Mutating a nanobody against an AsnC/Lrp ligand binding domain

An isoleucine on one helix of the target lies at the middle of this site, with small and hydrophobic residues around it and charged ones toward the rim. The target is a bacterial transcription regulator AsnC/Lrp ligand binding domain-containing protein, and the binder is a nanobody of 113 residues. Every structure and every statement about binding here comes from computation rather than measurement.

Target sequence: MAVKAYVLVVTDPGTTKGVMDILRRIPGVVETREVMGPYDIVVEVQVENLTDMPPVLAEKIRKIPGIQSTTSLIAFPA

Starting nanobody: EVQLVESGGGVVQPGGSLRLSCVASRILDDDSLMAWYRQTPGNQRDWLATISSDNVTIYADSVKGRFTVSRDNAKNTVYLQMNSLRPEDTALYYCRDTFDDYWGQGTLVTVSS

Numbering runs sequentially along each chain, without an antibody scheme. The central isoleucine is the target's Ile22. The nanobody's Leu33 (CDR1) lies against it, as do Val56 and Ile58 (CDR2). Its Asp31 and Asp54 form salt bridges with target Lys60 and Arg25, and its framework Trp47 rests on target Pro65. From CDR3, Thr98 and Phe99 reach the target's Lys60, Lys63 and Ile64. Each step mutates the current lead, at first this starting design, and is compared with it.

Step 1 combines D31R in CDR1 with V56D in CDR2. The variant is thought to be far less able to bind the target, and it cannot be placed reliably. Asp31 paired with target Lys60, which arginine would probably repel. Val56 lay against target Asp21 and Ile22, where aspartate would bring acid next to acid. Either clash could be responsible, and the start remains the current lead.

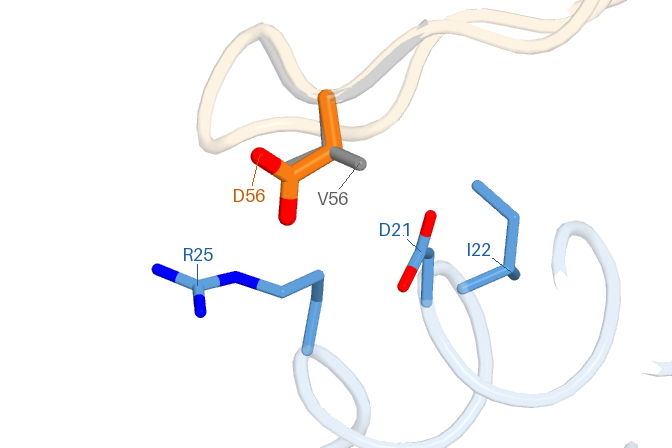
V56D laid onto the earlier pose near target Asp21, Ile22 and Arg25, with the old side chain gray, the new one orange and target residues blue. In every panel, a dashed line is a polar contact in that particular model; the text counts only contacts that most of the models share.

Step 2 is F99I, in CDR3. Predicted recognition of the target is much poorer than in the current lead, with no dependable binding arrangement. Phe99 touched target Lys60 and Ile64 and made a backbone hydrogen bond with Lys63. Isoleucine is also hydrophobic, so the loss suggests that the reach or flatness of the ring matters.

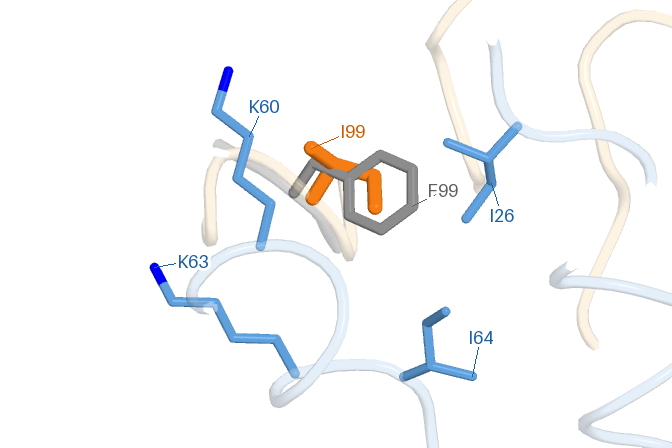
F99I with target Ile26, Lys60, Lys63 and Ile64.

Step 3 is D54Y, in CDR2. Modelled binding under this mutation is improved. The salt bridge to target Arg25 disappears, but tyrosine still lies against that arginine, and the nanobody's Val56 gains contact with target Gly18. An aromatic face can associate well with arginine, and may be worth more here than a charge pair that competes with water. This variant becomes the current lead.

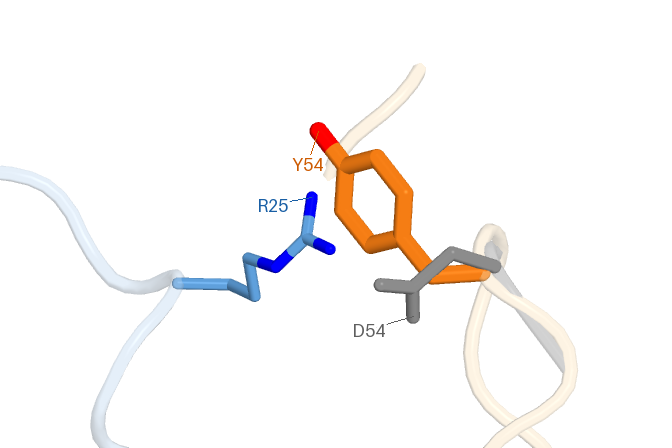
D54Y beside target Arg25, with the old binder laid onto the new pose.

Step 4 pairs Y54W with I58L, both in CDR2. My guess from the prediction is that they weaken binding. Tryptophan keeps the contact with target Arg25 and adds Ile22, while leucine keeps target Gly18 and Ile22 but loses Val19. Leucine's different branching may fit the helix less well, though the larger ring could also be at fault. Neither is kept.

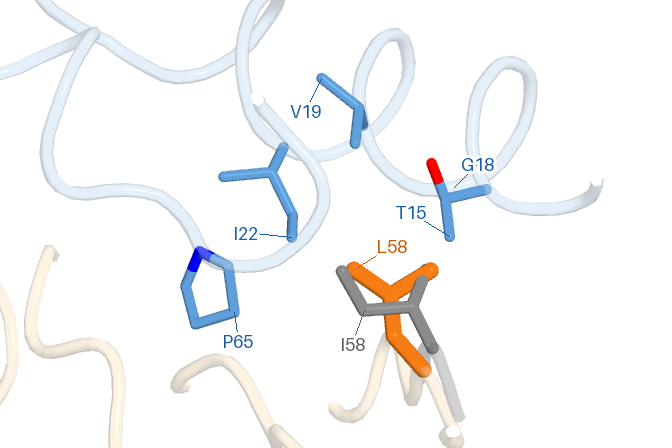
I58L with target Thr15, Gly18, Val19, Ile22 and Pro65.

Step 5 is L33S, in CDR1. Introducing it is expected to lower binding sharply, and no trustworthy complex emerges. Leu33 spanned the target's Ile22 and Ile64. Serine is short and polar, so it probably leaves a gap between those two hydrophobic side chains.

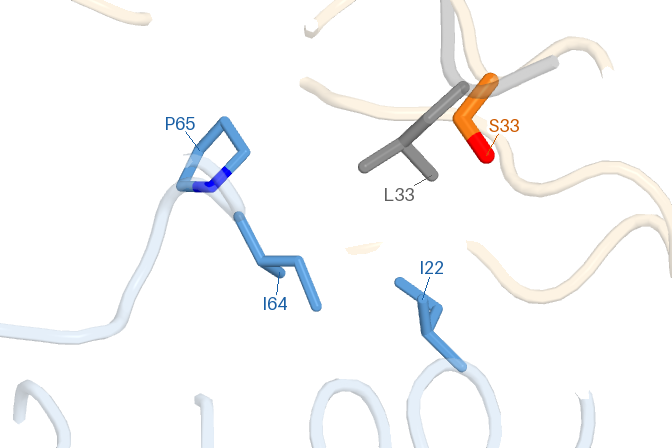
L33S laid onto the earlier pose near target Ile22, Ile64 and Pro65.

Step 6 joins L33K in CDR1 to I58P in CDR2. The prediction suggests a far less potent binder, whose position on the target is uncertain. Lysine would carry a charge to the two target isoleucines that Leu33 covered. Proline would give up Ile58's reach to target Gly18, Val19 and Ile22, and might distort the backbone. The two effects cannot be separated.

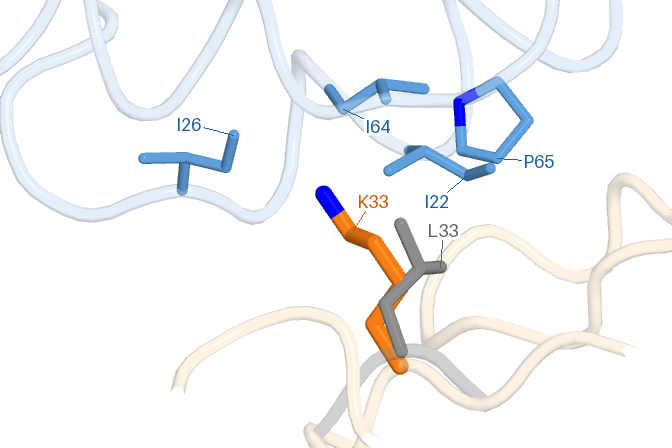
L33K laid onto the earlier pose near target Ile22, Ile26, Ile64 and Pro65.

Step 7 makes L33F in CDR1 and S52R in CDR2. This variant is thought to be much less able to bind, and the model cannot settle where it sits. Leu33 lay against target Ile22 and Ile64, while Ser52 only grazed Ile22. Both replacements are larger, so crowding around Ile22 is plausible, but phenylalanine cannot be judged apart from the arginine.

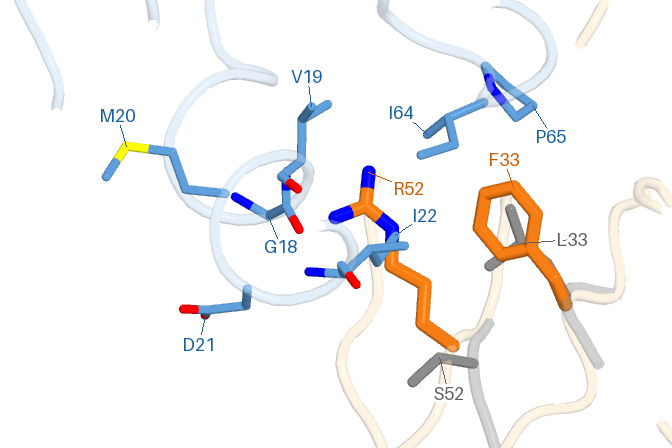
L33F and S52R laid onto the earlier pose near target Gly18 through Ile22, Ile64 and Pro65.

Step 8 makes S52T and Y59F, both in CDR2. Computed recognition is far poorer than in the current lead, without a reliable placement. Ser52 only brushed target Ile22, and Tyr59 had no consistent contact with the target. The contacts do not explain so large a loss from adding a methyl group and removing a hydroxyl.

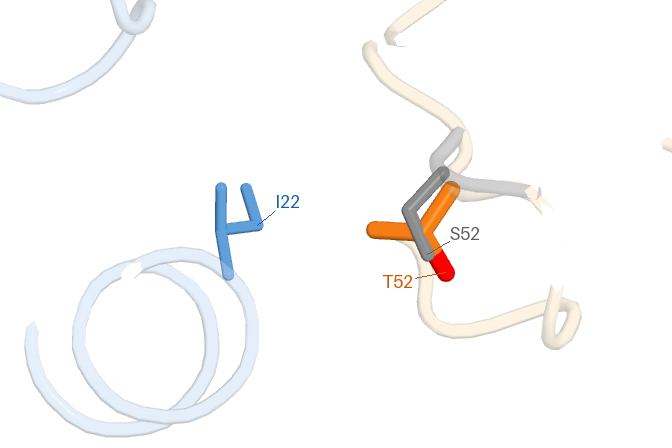
S52T beside target Ile22.

Step 9 combines V56T in CDR2 with F99D in CDR3. Predicted binding is impaired. Threonine keeps valine's contacts with target Gly18, Asp21 and Ile22 and adds a hydrogen bond to Asp21. Aspartate, however, loses the phenylalanine's contacts and only skims target Lys63. The nanobody's Asp31 loses its salt bridge, Thr98 shifts from target Lys63 to Pro65, Trp47 reaches target Gly66, and the nanobody's Lys64 hydrogen-bonds to the backbone of target Gly14. These gains seem not to make up for the missing ring, and neither mutation is kept.

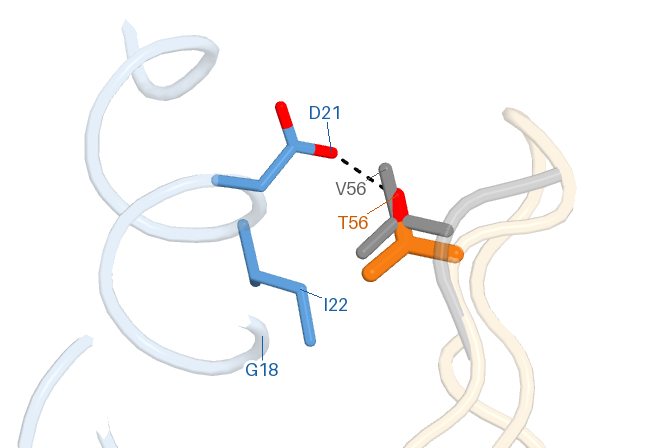
V56T with target Gly18, Asp21 and Ile22.

Step 10 pairs Y54Q with I58L in CDR2. My guess, going by the model, is that this weakens binding. Glutamine still meets target Arg25, though without an aromatic face. Leucine trades target Gly18, Val19 and Ile22 for Thr15 alone. Both variants with I58L fall behind, which casts suspicion on it, but both also lack Tyr54.

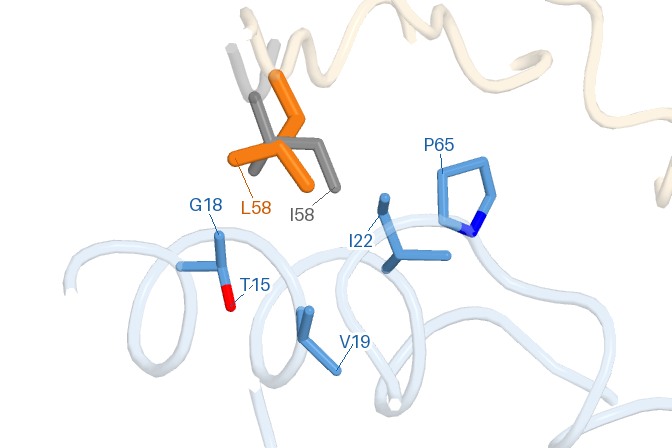
I58L with target Thr15, Gly18, Val19, Ile22 and Pro65.

Step 11 makes T50R and Y54F in CDR2. Introducing them is predicted to lower binding greatly and leaves the complex unresolved. Thr50 lightly touched target Ile22 and Pro65, a nonpolar spot that probably suits a long, charged arginine poorly. Phenylalanine retains a ring for target Arg25, but this pair cannot tell us whether tyrosine's hydroxyl matters.

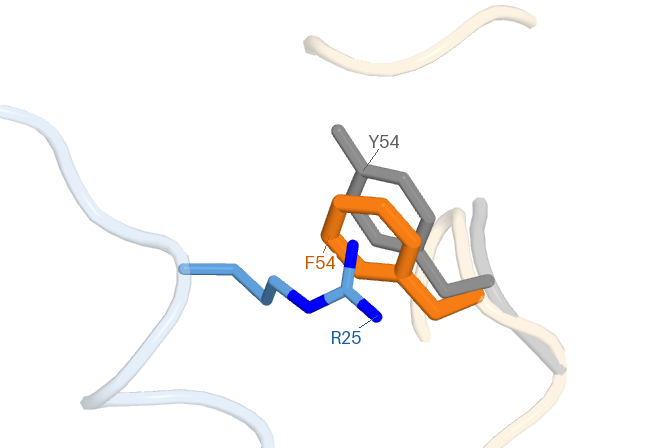
Y54F laid onto the earlier pose beside target Arg25.

Step 12 combines I58F in CDR2 with F99D in CDR3. In the model they render the binder far less potent, with no credible fit to the target. Aspartate again removes the ring that met target Lys60 and Ile64. The drop is steeper than when F99D came with V56T, so phenylalanine may be too bulky where Ile58 met target Gly18, Val19 and Ile22.

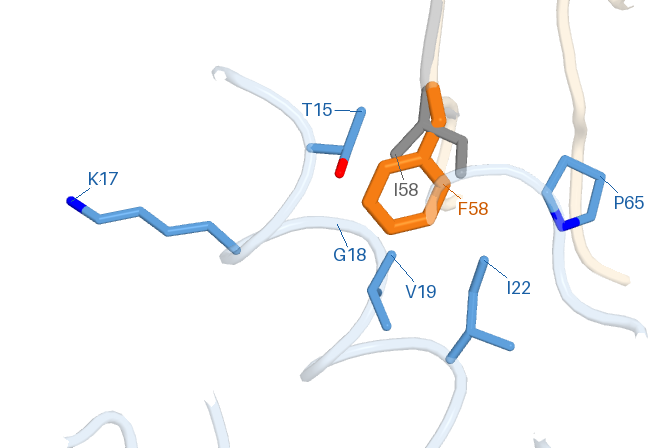
I58F laid onto the earlier pose near target Thr15, Lys17, Gly18, Val19, Ile22 and Pro65.

Step 13 is Y54K, in CDR2. The variant is thought to be far less able to bind. Lysine lies against target Arg25 as tyrosine did, but now two positive charges sit close together, and repulsion is the likely cause. A new contact between the nanobody's Phe99 and target Ile26 does not compensate. The D54Y design remains the current lead.

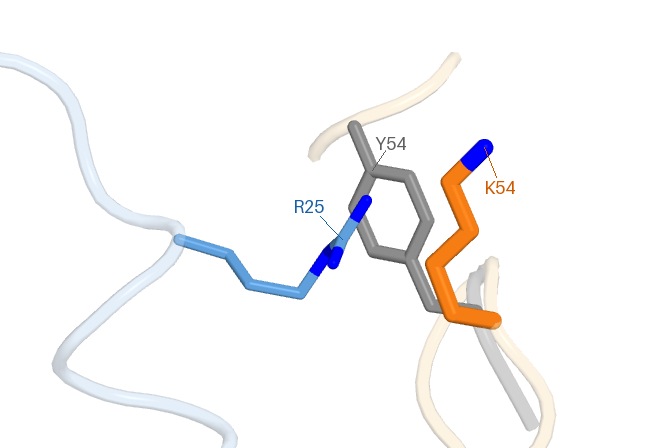
Y54K beside target Arg25.

Step 14 makes T98V and F99W in CDR3. Predicted recognition is improved over the current lead. Valine, with a methyl in place of threonine's hydroxyl, keeps target Lys63 and adds Pro65. Tryptophan preserves phenylalanine's contacts, including the backbone hydrogen bond, and extends to target Ile26 and the side of Lys63. The nanobody's Leu33 loses target Ile64, but broader nonpolar coverage seems to outweigh that. The credit belongs to the pair, and both enter the current lead.

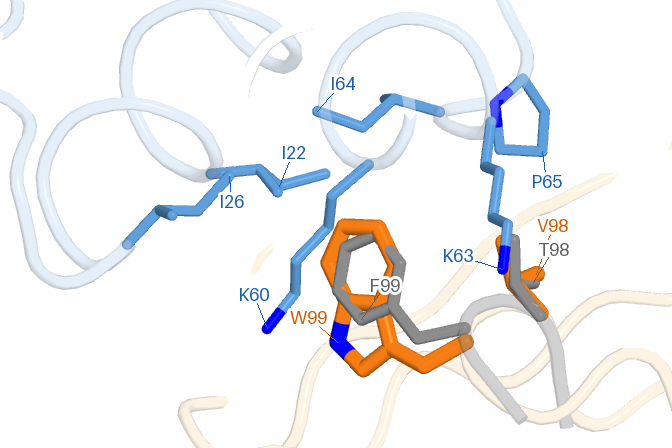
T98V and F99W with target Ile22, Ile26, Lys60, Lys63, Ile64 and Pro65.

Step 15 pairs I58W in CDR2 with W99Q in CDR3. Modelled binding is severely impaired, and the nanobody finds no convincing position. Glutamine is unlikely to replace the broad ring that covered target Ile26, Lys60, Lys63 and Ile64. Tryptophan at 58 may meanwhile overfill the space where isoleucine met target Thr15, Gly18, Val19 and Ile22.

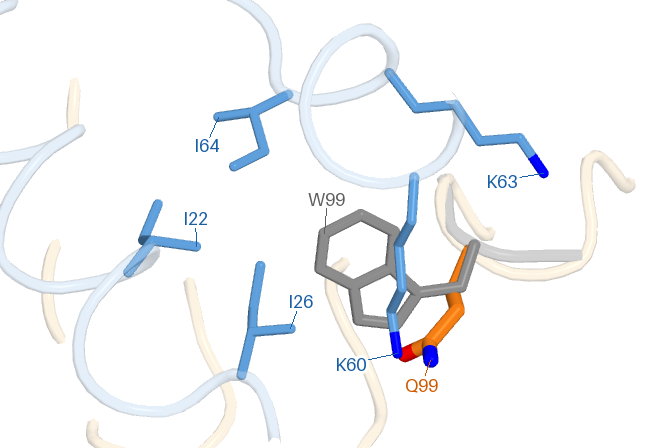
W99Q laid onto the earlier pose near target Ile22, Ile26, Lys60, Lys63 and Ile64.

Step 16 makes D29P in CDR1 and D100G in CDR3. My guess from the prediction is that they strengthen binding. Neither position contacts the target consistently, before or after. Yet the nanobody's Leu33 regains target Ile64, and Trp99 exchanges its backbone hydrogen bond with target Lys63 for a bond to the backbone of Lys60. The effect looks indirect, perhaps through loop shape or the removal of two negative charges. Both mutations are carried into the current lead.

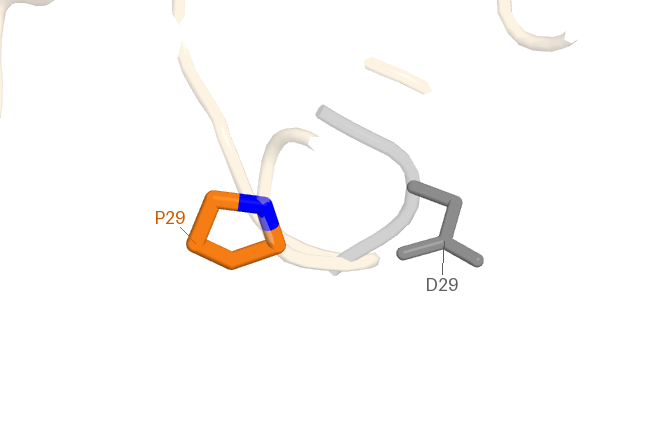
D29P, with the old binder laid onto the new pose and no target residue close enough to be drawn.

Step 17 combines L33S with A35Y in CDR1. Introducing them is expected to lower binding steeply, and the placement becomes unreliable. Serine again gives up leucine's hold on target Ile22 and Ile64. Ala35 only just reached target Pro65, and a tyrosine there offers no rescue. Since L33S alone was very damaging in an earlier lead, tyrosine's own effect is unclear.

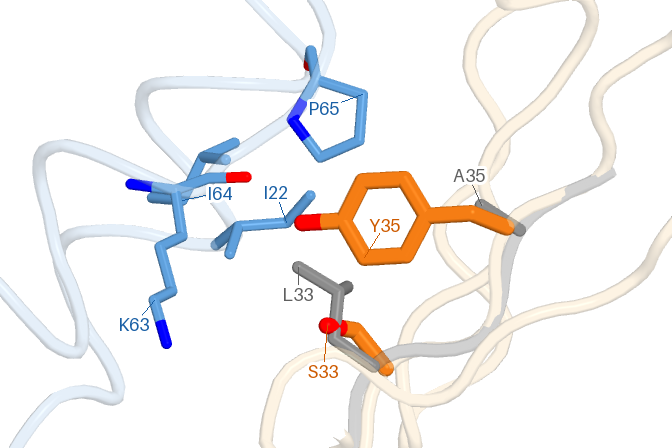
L33S and A35Y laid onto the earlier pose near target Ile22, Lys63, Ile64 and Pro65.

Step 18 makes Y54R and I58R in CDR2. They are predicted to render the binder much less potent, and no well-defined complex forms. Arginine at 54 would face target Arg25, probably repeating the repulsion inferred for lysine. At 58, it would bring a long, charged side chain to where isoleucine rests against target Gly18.

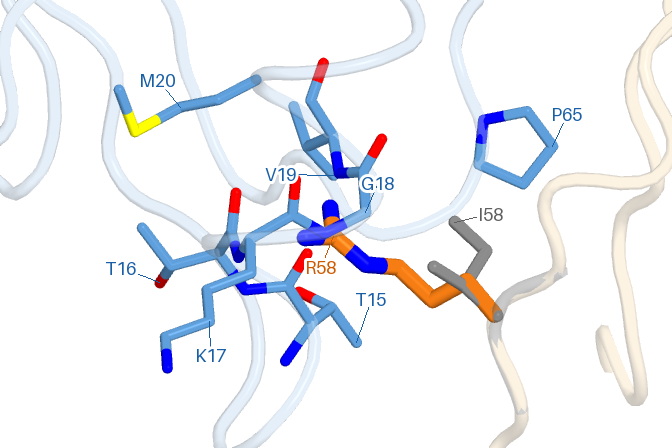
I58R laid onto the earlier pose near target Thr15 through Met20 and Pro65.

Step 19 is V56W, in CDR2. The variant is thought to be far less able to bind. Tryptophan keeps target Asp21 and reaches Arg25, but loses valine's contacts with Gly18 and Ile22. The nanobody's Ile58 gains target Thr15, Val19 and Ile22, while Leu33 loses target Ile64 and Trp99 loses its hydrogen bond to target Lys60. The ring seems too large to sit against the helix without unsettling the rest of the interface, and it is not kept.

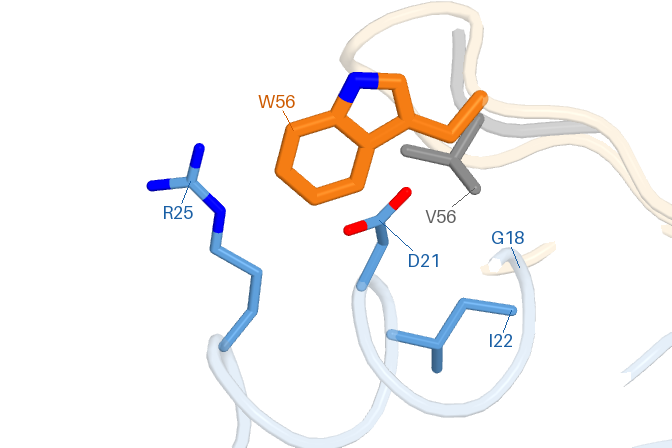
V56W with target Gly18, Asp21, Ile22 and Arg25.

The best design overall is the lead from step 16, carrying D29P, D54Y, T98V, F99W and D100G. It is predicted to bind far better than the start, and its interface is modelled with confidence.

Final nanobody: EVQLVESGGGVVQPGGSLRLSCVASRILPDDSLMAWYRQTPGNQRDWLATISSYNVTIYADSVKGRFTVSRDNAKNTVYLQMNSLRPEDTALYYCRDVWGDYWGQGTLVTVSS

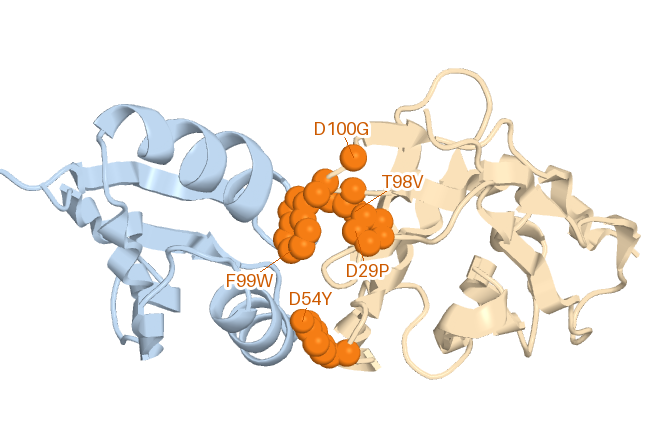
The final complex, with the target pale blue, the binder pale orange and the side chains that differ from the start shown as orange spheres.

The predictions favor a binder that covers the target's Ile22 and Ile64 with well-fitted hydrophobic side chains. That means leucine at nanobody position 33, with compact, branched Val56 and Ile58 along the helix around target Gly18. Position 99 favors a large aromatic ring, and the best design has tryptophan there, reaching target Ile22, Ile26, Lys60, Lys63 and Ile64. Beside it, Val98 shares target Pro65 with framework Trp47. At the rim, the predictions favor Tyr54 against target Arg25 and retain Asp31 opposite target Lys60. Pro29 and Gly100 appear to help as a pair, away from the interface.

The predictions argue against a positive charge facing target Arg25, serine at 33, loss of the ring at 99 and a bulky side chain at 56. Arginine at 31, 50 or 52 and large or charged residues at 58 also look unfavorable, though these were tried only alongside other mutations.